# Side-chain swaps in a nanobody against a Rhizobium DUF982 protein

The target, a DUF982 domain-containing protein from Rhizobium (possibly one domain of it): MPELSPVPIKEISAQIHGVGGYKTVHTVADLAGILMSNNWPKKAGDPFFQRAIAACLTALEVQGQGEKARKAFVDAARKAGITVLPDDAVRH

The starting nanobody, the binder: QVQLQESGGGLVQPGGSLRLSCAASGTDVSSSAMGWYRQAPGKERELVASILGDYYPRYAESVEGRFTISRDNVKNTLYLQMNSLKPEDTAMYYCRDLTKGSWGQGTQVTVSS

Predicted complex (target, then binder):
């Protein structure tokens, strides 16, 4: 039986509040909160958003697979034009 | 503090229907991952249905096509519509806020053959 809902993830900061407006989170529960917020652009009809929602829900149900949910979140954020750190800050 | 109160359970004949409600406070069902679980006597609690926002409801294979999870954001209430009920659906049904890990106290559903 799942006992813990906030599944840990590697830290991520998402730019959901405009310039300099990052929200830093450490759990799948917080990722789901960002996806569901009014600050998330285009939800309906976006397969990246749907995959991120599904991955977050799966992680919360099984109390694991946080990094899969994080990856799906990053993919959805990039599709939606939301900068995510540190993932987008990698320089070559 | 999350508080979840289930209602709508009862005794029903096979083939019947029930609608369970879960009134929530201390959380917003529109922005939380929510779920229904059930536990039959001598069994482990199992996931029946879950939902995050209005998107992508999920169901246990045993209830697919018969049960529907939904919510009313104005009333801050989660629902489980249970149709075509079978004796094996007999269990205590629990509402859970999956985001915060909180449980309701349960409502009994009994399907008598």
């Amino acid at each position: 039986m799942p006992e813990l809902s906030p599944v840990p993830i590697k830290e991520i900061s998402a730019q959901i509040h405009g310039v300099g407006g990052y929200k830093t989170v450490h759990t799948v529960a917080d990722l789901a909160g960002i996806l569901m917020s009014n600050n998330w652009p285009k939800k309906a009809g976006d397969p990246f958003f749907q995959r991120a929602i599904a991955a977050c829900l799966t992680a919360l149900e099984v109390q694991g697979q946080g990094e899969k949910a994080r990856k799906a979140f990053v993919d959805a954020a990039r599709k939606a034009g939301i900068t995510v750190l540190p993932d987008d800050a990698v320089r070559h | 503090q999350v508080q979840l109160q289930e209602s709508g359970g009862g005794l029903v004949q096979p083939g019947g229907s029930l609608r369970l409600s879960c009134a929530a406070s201390g959380t917003d069902v529109s922005s939380s991952a929510m779920g229904w679980y059930r536990q039959a006597p001598g069994k482990e609690r199992e996931l029946v249905a879950s939902i995050l926002g209005d998107y992508y409801p999920r169901y246990a294979e045993s209830v697919e096509g018969r049960f529907t999870i939904s919510r009313d954001n104005v009333k801050n209430t989660l629902y489980l519509q249970m149709n075509s009920l079978k004796p094996e659906d007999t269990a205590m049904y629990y509402c859970r806020d999956l985001t915060k890990g909180s449980w309701g106290q349960g409502t009994q559903v009994t399907v008598s053959s």

The site lay mainly on target helices, where nonpolar A29, A32, M36, F49, I53, A54 and L57 sit beside polar Q50, T58 and E61. The binder met it chiefly through CDR2, helped by framework L47 and CDR3 T99. Residues are numbered sequentially along each chain, not by an antibody scheme.

All structures and binding outcomes here were computed, with no measured affinity behind them. Each trial was compared with the parent sequence, the best design up to that point, and its swaps were kept only if they improved on it.

## Trial 1: A33N/S50K

Binder A33 in CDR1 grazed target L57 and L60, while S50 in CDR2 lay against L57 and hydrogen-bonded to E61. The pair of swaps was predicted to diminish binding, and no reliable pose emerged. Lysine could in principle pair with glutamate, but both new side chains are larger and may have crowded the target's leucines.

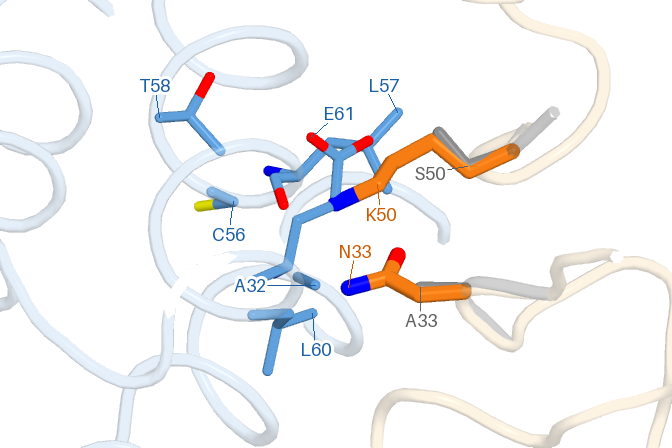
A33N/S50K on the parent's pose near target L57, L60 and E61, with old side chains gray, new ones orange and target residues blue. The close-ups each come from a single predicted structure, whose polar contacts are dashed; the description keeps to bonds found in a majority of the models.

## Trial 2: S31D/L52R/D54G

Binder L52 in CDR2 nestled against target A32, M36 and I53. Binder S31 only brushed M36, and D54 had no stable partner. Predicted binding diminished, leaving the placement uncertain. A charged arginine on that nonpolar patch is a plausible cause, though it was not tested alone.

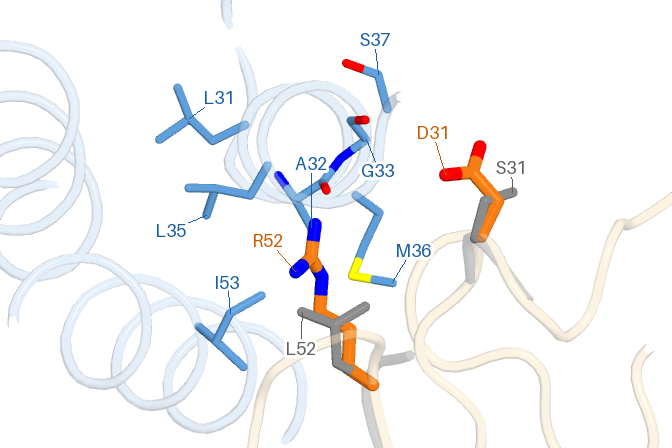
L52R and S31D on the parent's pose, near target A32, M36 and I53.

## Trial 3: D28T/S31T/Y55G

The ring of binder Y55 in CDR2 covered target M36, K43, F49 and Q50. In CDR1, S31 skimmed M36 and D28 made no lasting contact. These swaps were predicted to diminish binding, and the complex could not be modelled with confidence. Glycine removes a side chain and loosens the backbone, which may have unsettled CDR2.

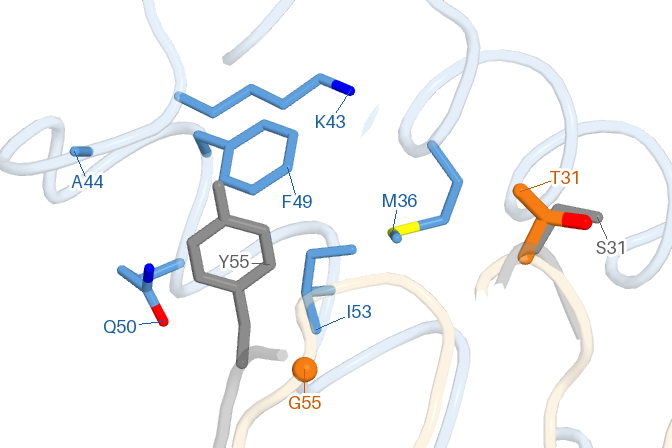
Y55G and S31T on the parent's pose, near target M36, K43, F49 and Q50.

## Trial 4: Y55R/Y56N

Binder Y55 rested on target M36, K43, F49 and Q50, and its neighbor Y56 on A54. Replacing both was predicted to boost binding, and the variant became the parent sequence.

Binder R55 now leaned on target Q50, N56 hydrogen-bonded to it, and L98 in CDR3 gained contact with E61. Polar side chains may have suited the glutamine's amide, though neither swap can take the credit alone. Evidently the ring at 55 was dispensable.

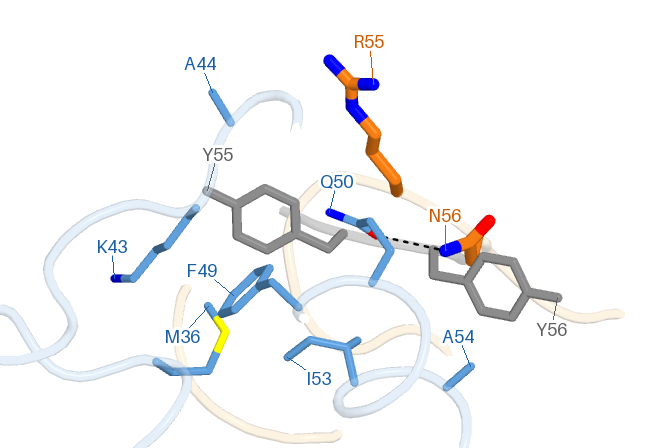
Y55R/Y56N beside target F49, Q50, I53 and A54.

## Trial 5: N56G/R96E

Binder N56 supplied the hydrogen bond to target Q50, and R96 in CDR3 lightly touched S5. The prediction was for greatly diminished binding, with no dependable pose. Glycine cannot make that side-chain bond, and reversing the charge at 96 may have been costly near the target's acidic E3.

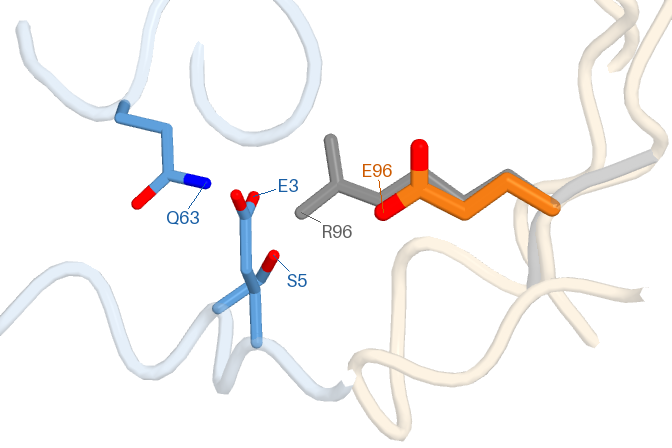
R96E on the parent's pose, near target E3, S5 and Q63.

## Trial 6: S31A/L52V/N56T

In the parent sequence, L52 contacted target M36, I53 and L57, N56 bonded to Q50, and S31 grazed M36. Modelled binding diminished sharply, and the binder's position was unresolved. Valine and threonine both branch close to the backbone and may have fallen short of the partners that leucine and asparagine reached.

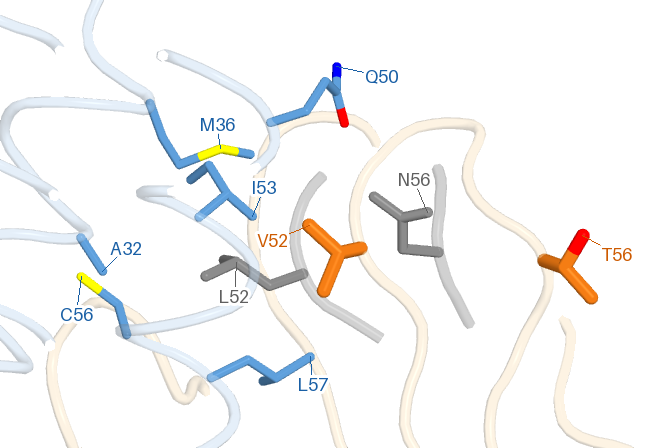
L52V and N56T near target M36, Q50, I53 and L57.

## Trial 7: A33L/R96V

Binder A33 sat at the fringe of target L57 and L60, and R96 just reached S5. Together the swaps were predicted to diminish binding greatly, and gave no trustworthy pose. Such light contacts explain little, although position 33 may lack room for a larger residue, whether polar or nonpolar.

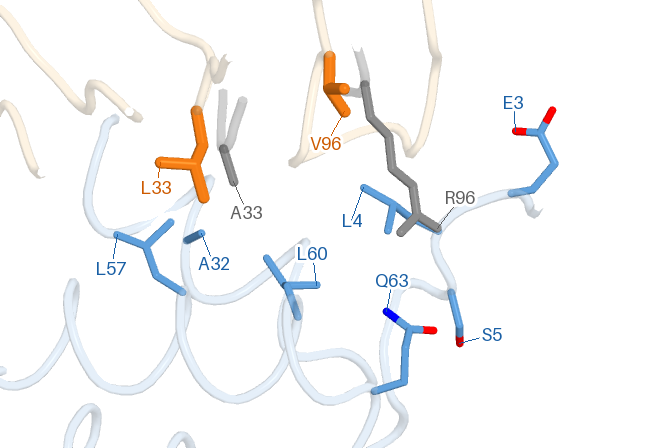
A33L/R96V near target S5, L57 and L60.

## Trial 8: S50Q/T99V

Binder S50 touched target L57 and hydrogen-bonded to E61, while T99 in CDR3 lay on A29. Expected binding diminished steeply, without a clear placement. Valine keeps threonine's shape but lacks its hydroxyl, and glutamine, like lysine earlier, may have been too long for position 50.

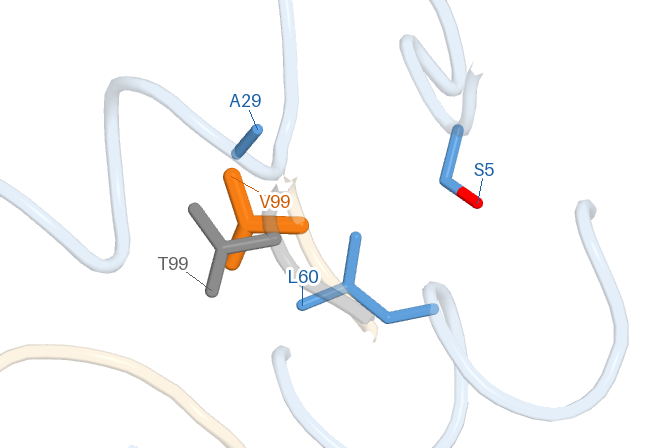
T99V on the parent's pose, near target A29 and L60.

## Trial 9: S50P/G53S/G101F

Binder S50 met target L57 and E61, G53 brushed M36, and G101 in CDR3 formed a backbone-to-backbone hydrogen bond with E3. The combination was predicted to diminish binding severely, and no convincing complex formed in the model. Proline cannot donate serine's hydrogen bond, and replacing the glycines could have strained their loops.

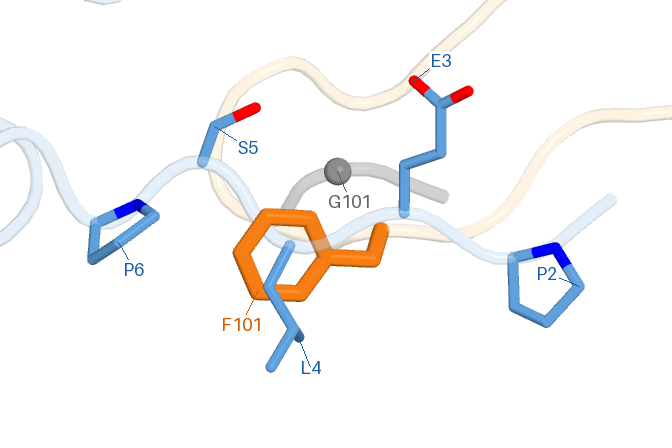
G101F on the parent's pose, beside target E3, L4 and S5.

## Trial 10: L52V/G53I

Binder L52 lay across target M36, I53 and L57, with binder G53 at the edge of M36. A large drop in binding was predicted, and the pose was again uncertain. Both swaps are nonpolar, but shortening one side chain while enlarging the next probably spoiled the fit.

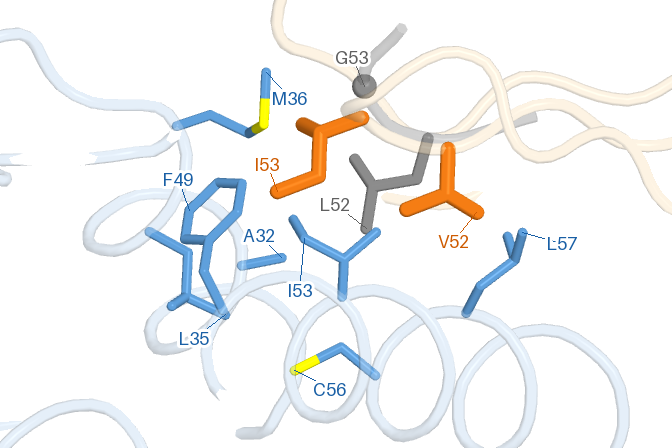
L52V/G53I on the parent's pose, near target M36, I53 and L57.

## Trial 11: L98F/G101T

Binder L98 pressed against target L60 and E61 and made a backbone hydrogen bond to S5, while G101 bonded to the backbone of E3. Computed binding was greatly diminished, with no credible pose. A rigid ring at 98 or a branched residue at 101 may have displaced CDR3 from the target's N-terminal stretch.

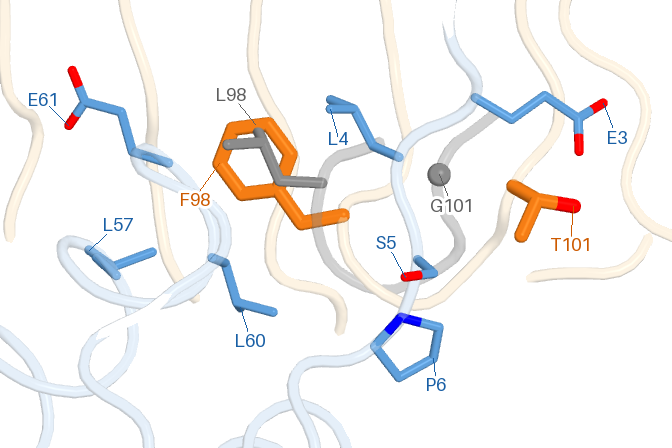
L98F/G101T near target E3, S5, L60 and E61.

## Trial 12: R55Q/N56Y/G101N

Binder R55 and N56 both engaged target Q50, and G101 held its backbone bond to E3. This set was predicted to boost binding and was carried forward as the parent sequence.

Binder Q55 had no steady partner, but the restored Y56 settled on target F49 and I53, and N101 met Q63. Binder Y37 and R96 gained hydrogen bonds to the backbone of target E61, and S50 fitted closer against that residue. The gain may reflect a better seating of the whole binder, since Y56 had originally rested on target A54.

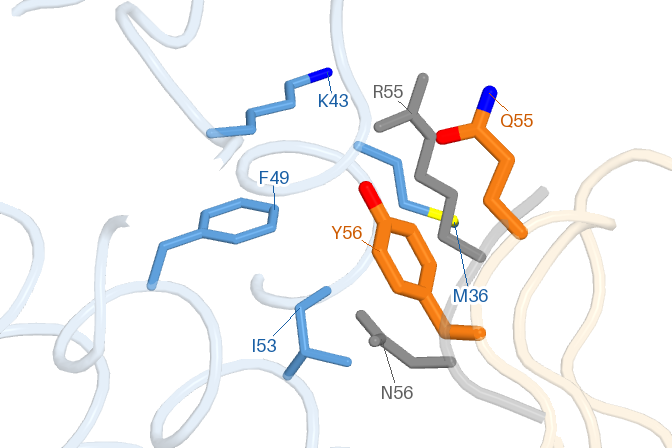
R55Q and N56Y near target F49 and I53, with the old binder laid onto the new pose.

## Trial 13: L52T/K100Q

Binder L52 now spanned target A32, M36, I53 and L57, whereas K100 in CDR3 only skimmed L4. The swaps were predicted to diminish binding substantially, and no pose could be trusted. Short, polar threonine was probably a poor cover for that hydrophobic surface, though the lost lysine charge may also have mattered.

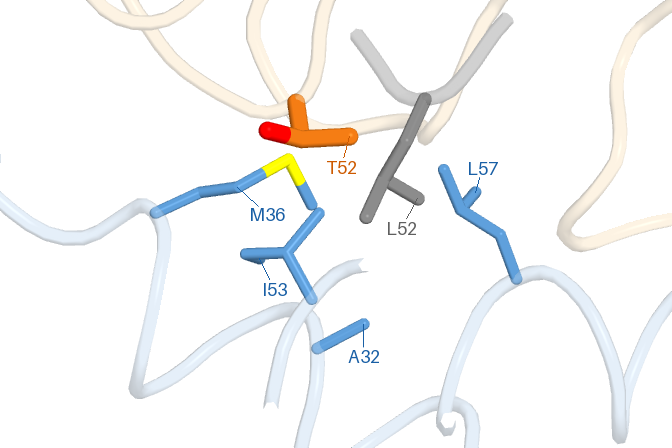
L52T facing target A32, M36, I53 and L57.

## Trial 14: S31T/S50R

Binder S31 grazed target M36, while S50 fitted against L57 and E61 and hydrogen-bonded to the latter. Predicted binding diminished by a wide margin.

Binder T31 made no stable contact. R50 still touched L57 and E61 and even formed a salt bridge with the glutamate, but binder L52 lost target A32, Y56 lost F49, and R58 lost L57. The long arginine seems to have propped CDR2 away from the surface, buying an ion pair at the expense of packing.

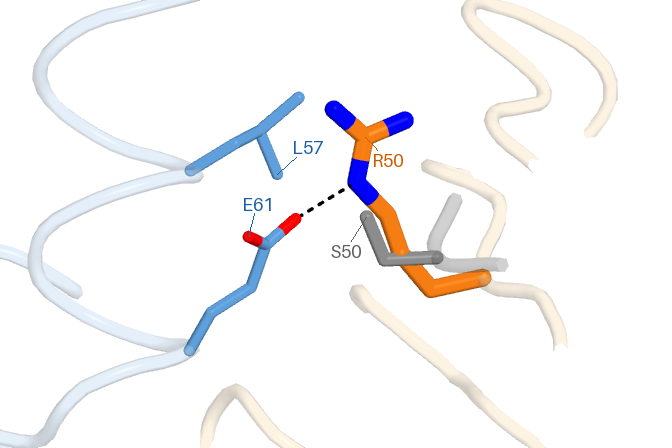
S50R beside target L57 and E61.

## Trial 15: Y56L/R58K

Binder Y56 covered target F49 and I53. Binder R58 in CDR2 lay along L57, hydrogen-bonded to T58 and the A54 backbone, and formed a salt bridge with E61. The variant was predicted to have far weaker binding and lacked a reliable pose. Lysine keeps the charge but not arginine's broad array of hydrogen-bond donors, and leucine lacks tyrosine's reach, so either could have contributed.

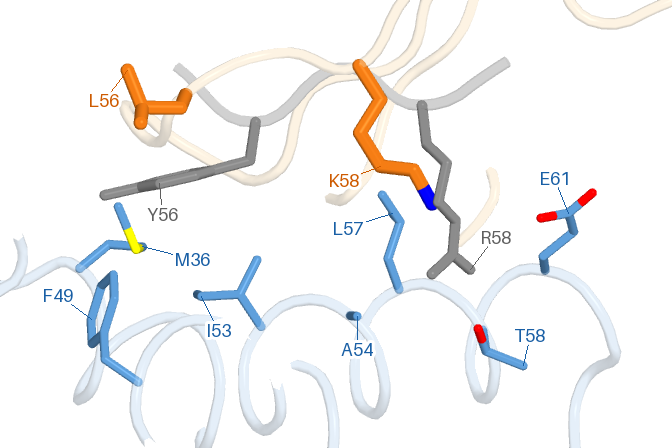
Y56L/R58K near target F49, I53, T58 and E61.

## Trial 16: I51L/T99N

Binder I51 in CDR2 just reached target L57, and T99 by now only brushed P6 and A29. A boost in binding was predicted, making this the new parent sequence.

Binder L51 had no steady target contact, while N99 sat more firmly on A29. Asparagine may fit that spot better, or leucine may have helped indirectly by adjusting CDR2; the trial cannot separate the two.

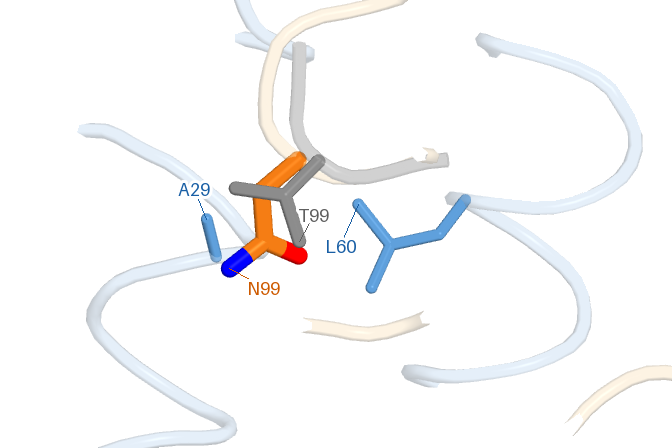
T99N beside target A29 and L60.

## Trial 17: L52I/Y56L/N101S

Binder L52 contacted target A32, M36, I53 and L57, Y56 lay on F49 and I53, and N101 met L4 and Q63. The changes were predicted to diminish binding greatly.

Binder I52 lost A32, L56 found no lasting partner, and S101 only grazed E3, P6 and Q63. Binder R96 also lost its bond to the E61 backbone. New contacts, from Q55 to target I53 and from R58 to the A54 backbone, apparently did not compensate for looser packing in both loops.

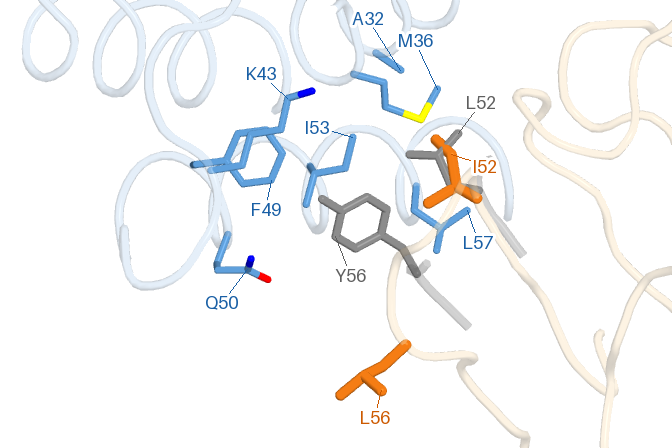
L52I and Y56L near target A32, M36, F49 and I53.

## Trial 18: G53S/N99T

Binder G53 lightly touched target M36, and N99 rested on A29. Modelled binding diminished with this pair.

Binder S53 gained contact with target M36 and I53, but T99 merely brushed A29 and L60. Binder Y56 moved from target I53 to Q50, and R58 bonded to the A54 backbone, while Y37 lost its bond to E61 and S50 its close fit there. The added serine may have nudged CDR2 out of place, though the return to threonine could share the blame.

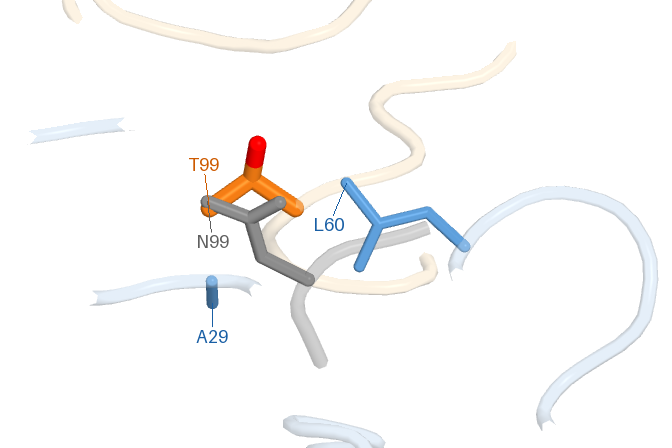
N99T beside target A29 and L60.

## The best design

The design from trial 16 was the best overall: QVQLQESGGGLVQPGGSLRLSCAASGTDVSSSAMGWYRQAPGKERELVASLLGDQYPRYAESVEGRFTISRDNVKNTLYLQMNSLKPEDTAMYYCRDLNKNSWGQGTQVTVSS

It differed from the start by I51L/Y55Q/T99N/G101N and was predicted to bind far better, with moderate confidence in its modelled interface.

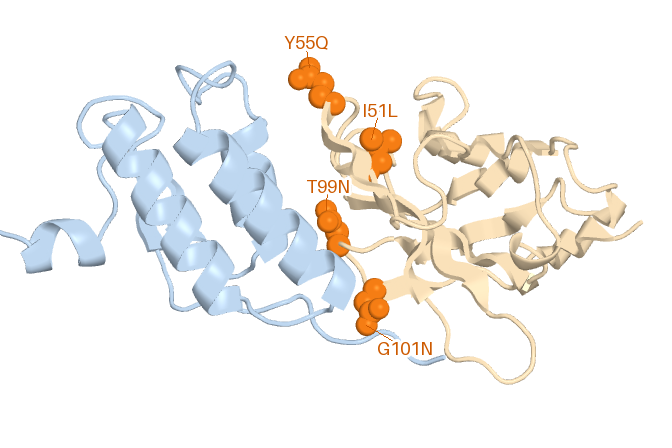
The whole final complex, with the target pale blue, the binder pale orange and side chains that differ from the start as orange spheres.

## What this target wants from a binder

Every trial combined swaps, so these preferences are inferences. On the hydrophobic face, the predictions favor leucine at binder 52, against target A32, M36, I53 and L57, and tyrosine at 56, against F49 and I53. Asparagine at 56 also served, in an arrangement that bonded it to Q50. Position 55 accepted arginine or glutamine and needed no steady contact.

Around target E61, the predictions favor a small hydrogen-bonding serine at binder 50 and an arginine at 58 that makes the salt bridge and also bonds to T58. Binder L47 and L98 supply packing there, while Y37 and R96 bond to the glutamate's backbone. In CDR3, asparagine is favored at 99, against target A29, and at 101, against L4 and Q63, with S102 bonding to E3.

The predictions argue against enlarging binder 33, 50 or 53, shortening or reshaping L52, putting leucine at 56, and giving up arginine at 58 or 96. They also caution against adding a salt bridge or local contact that costs the packing around it.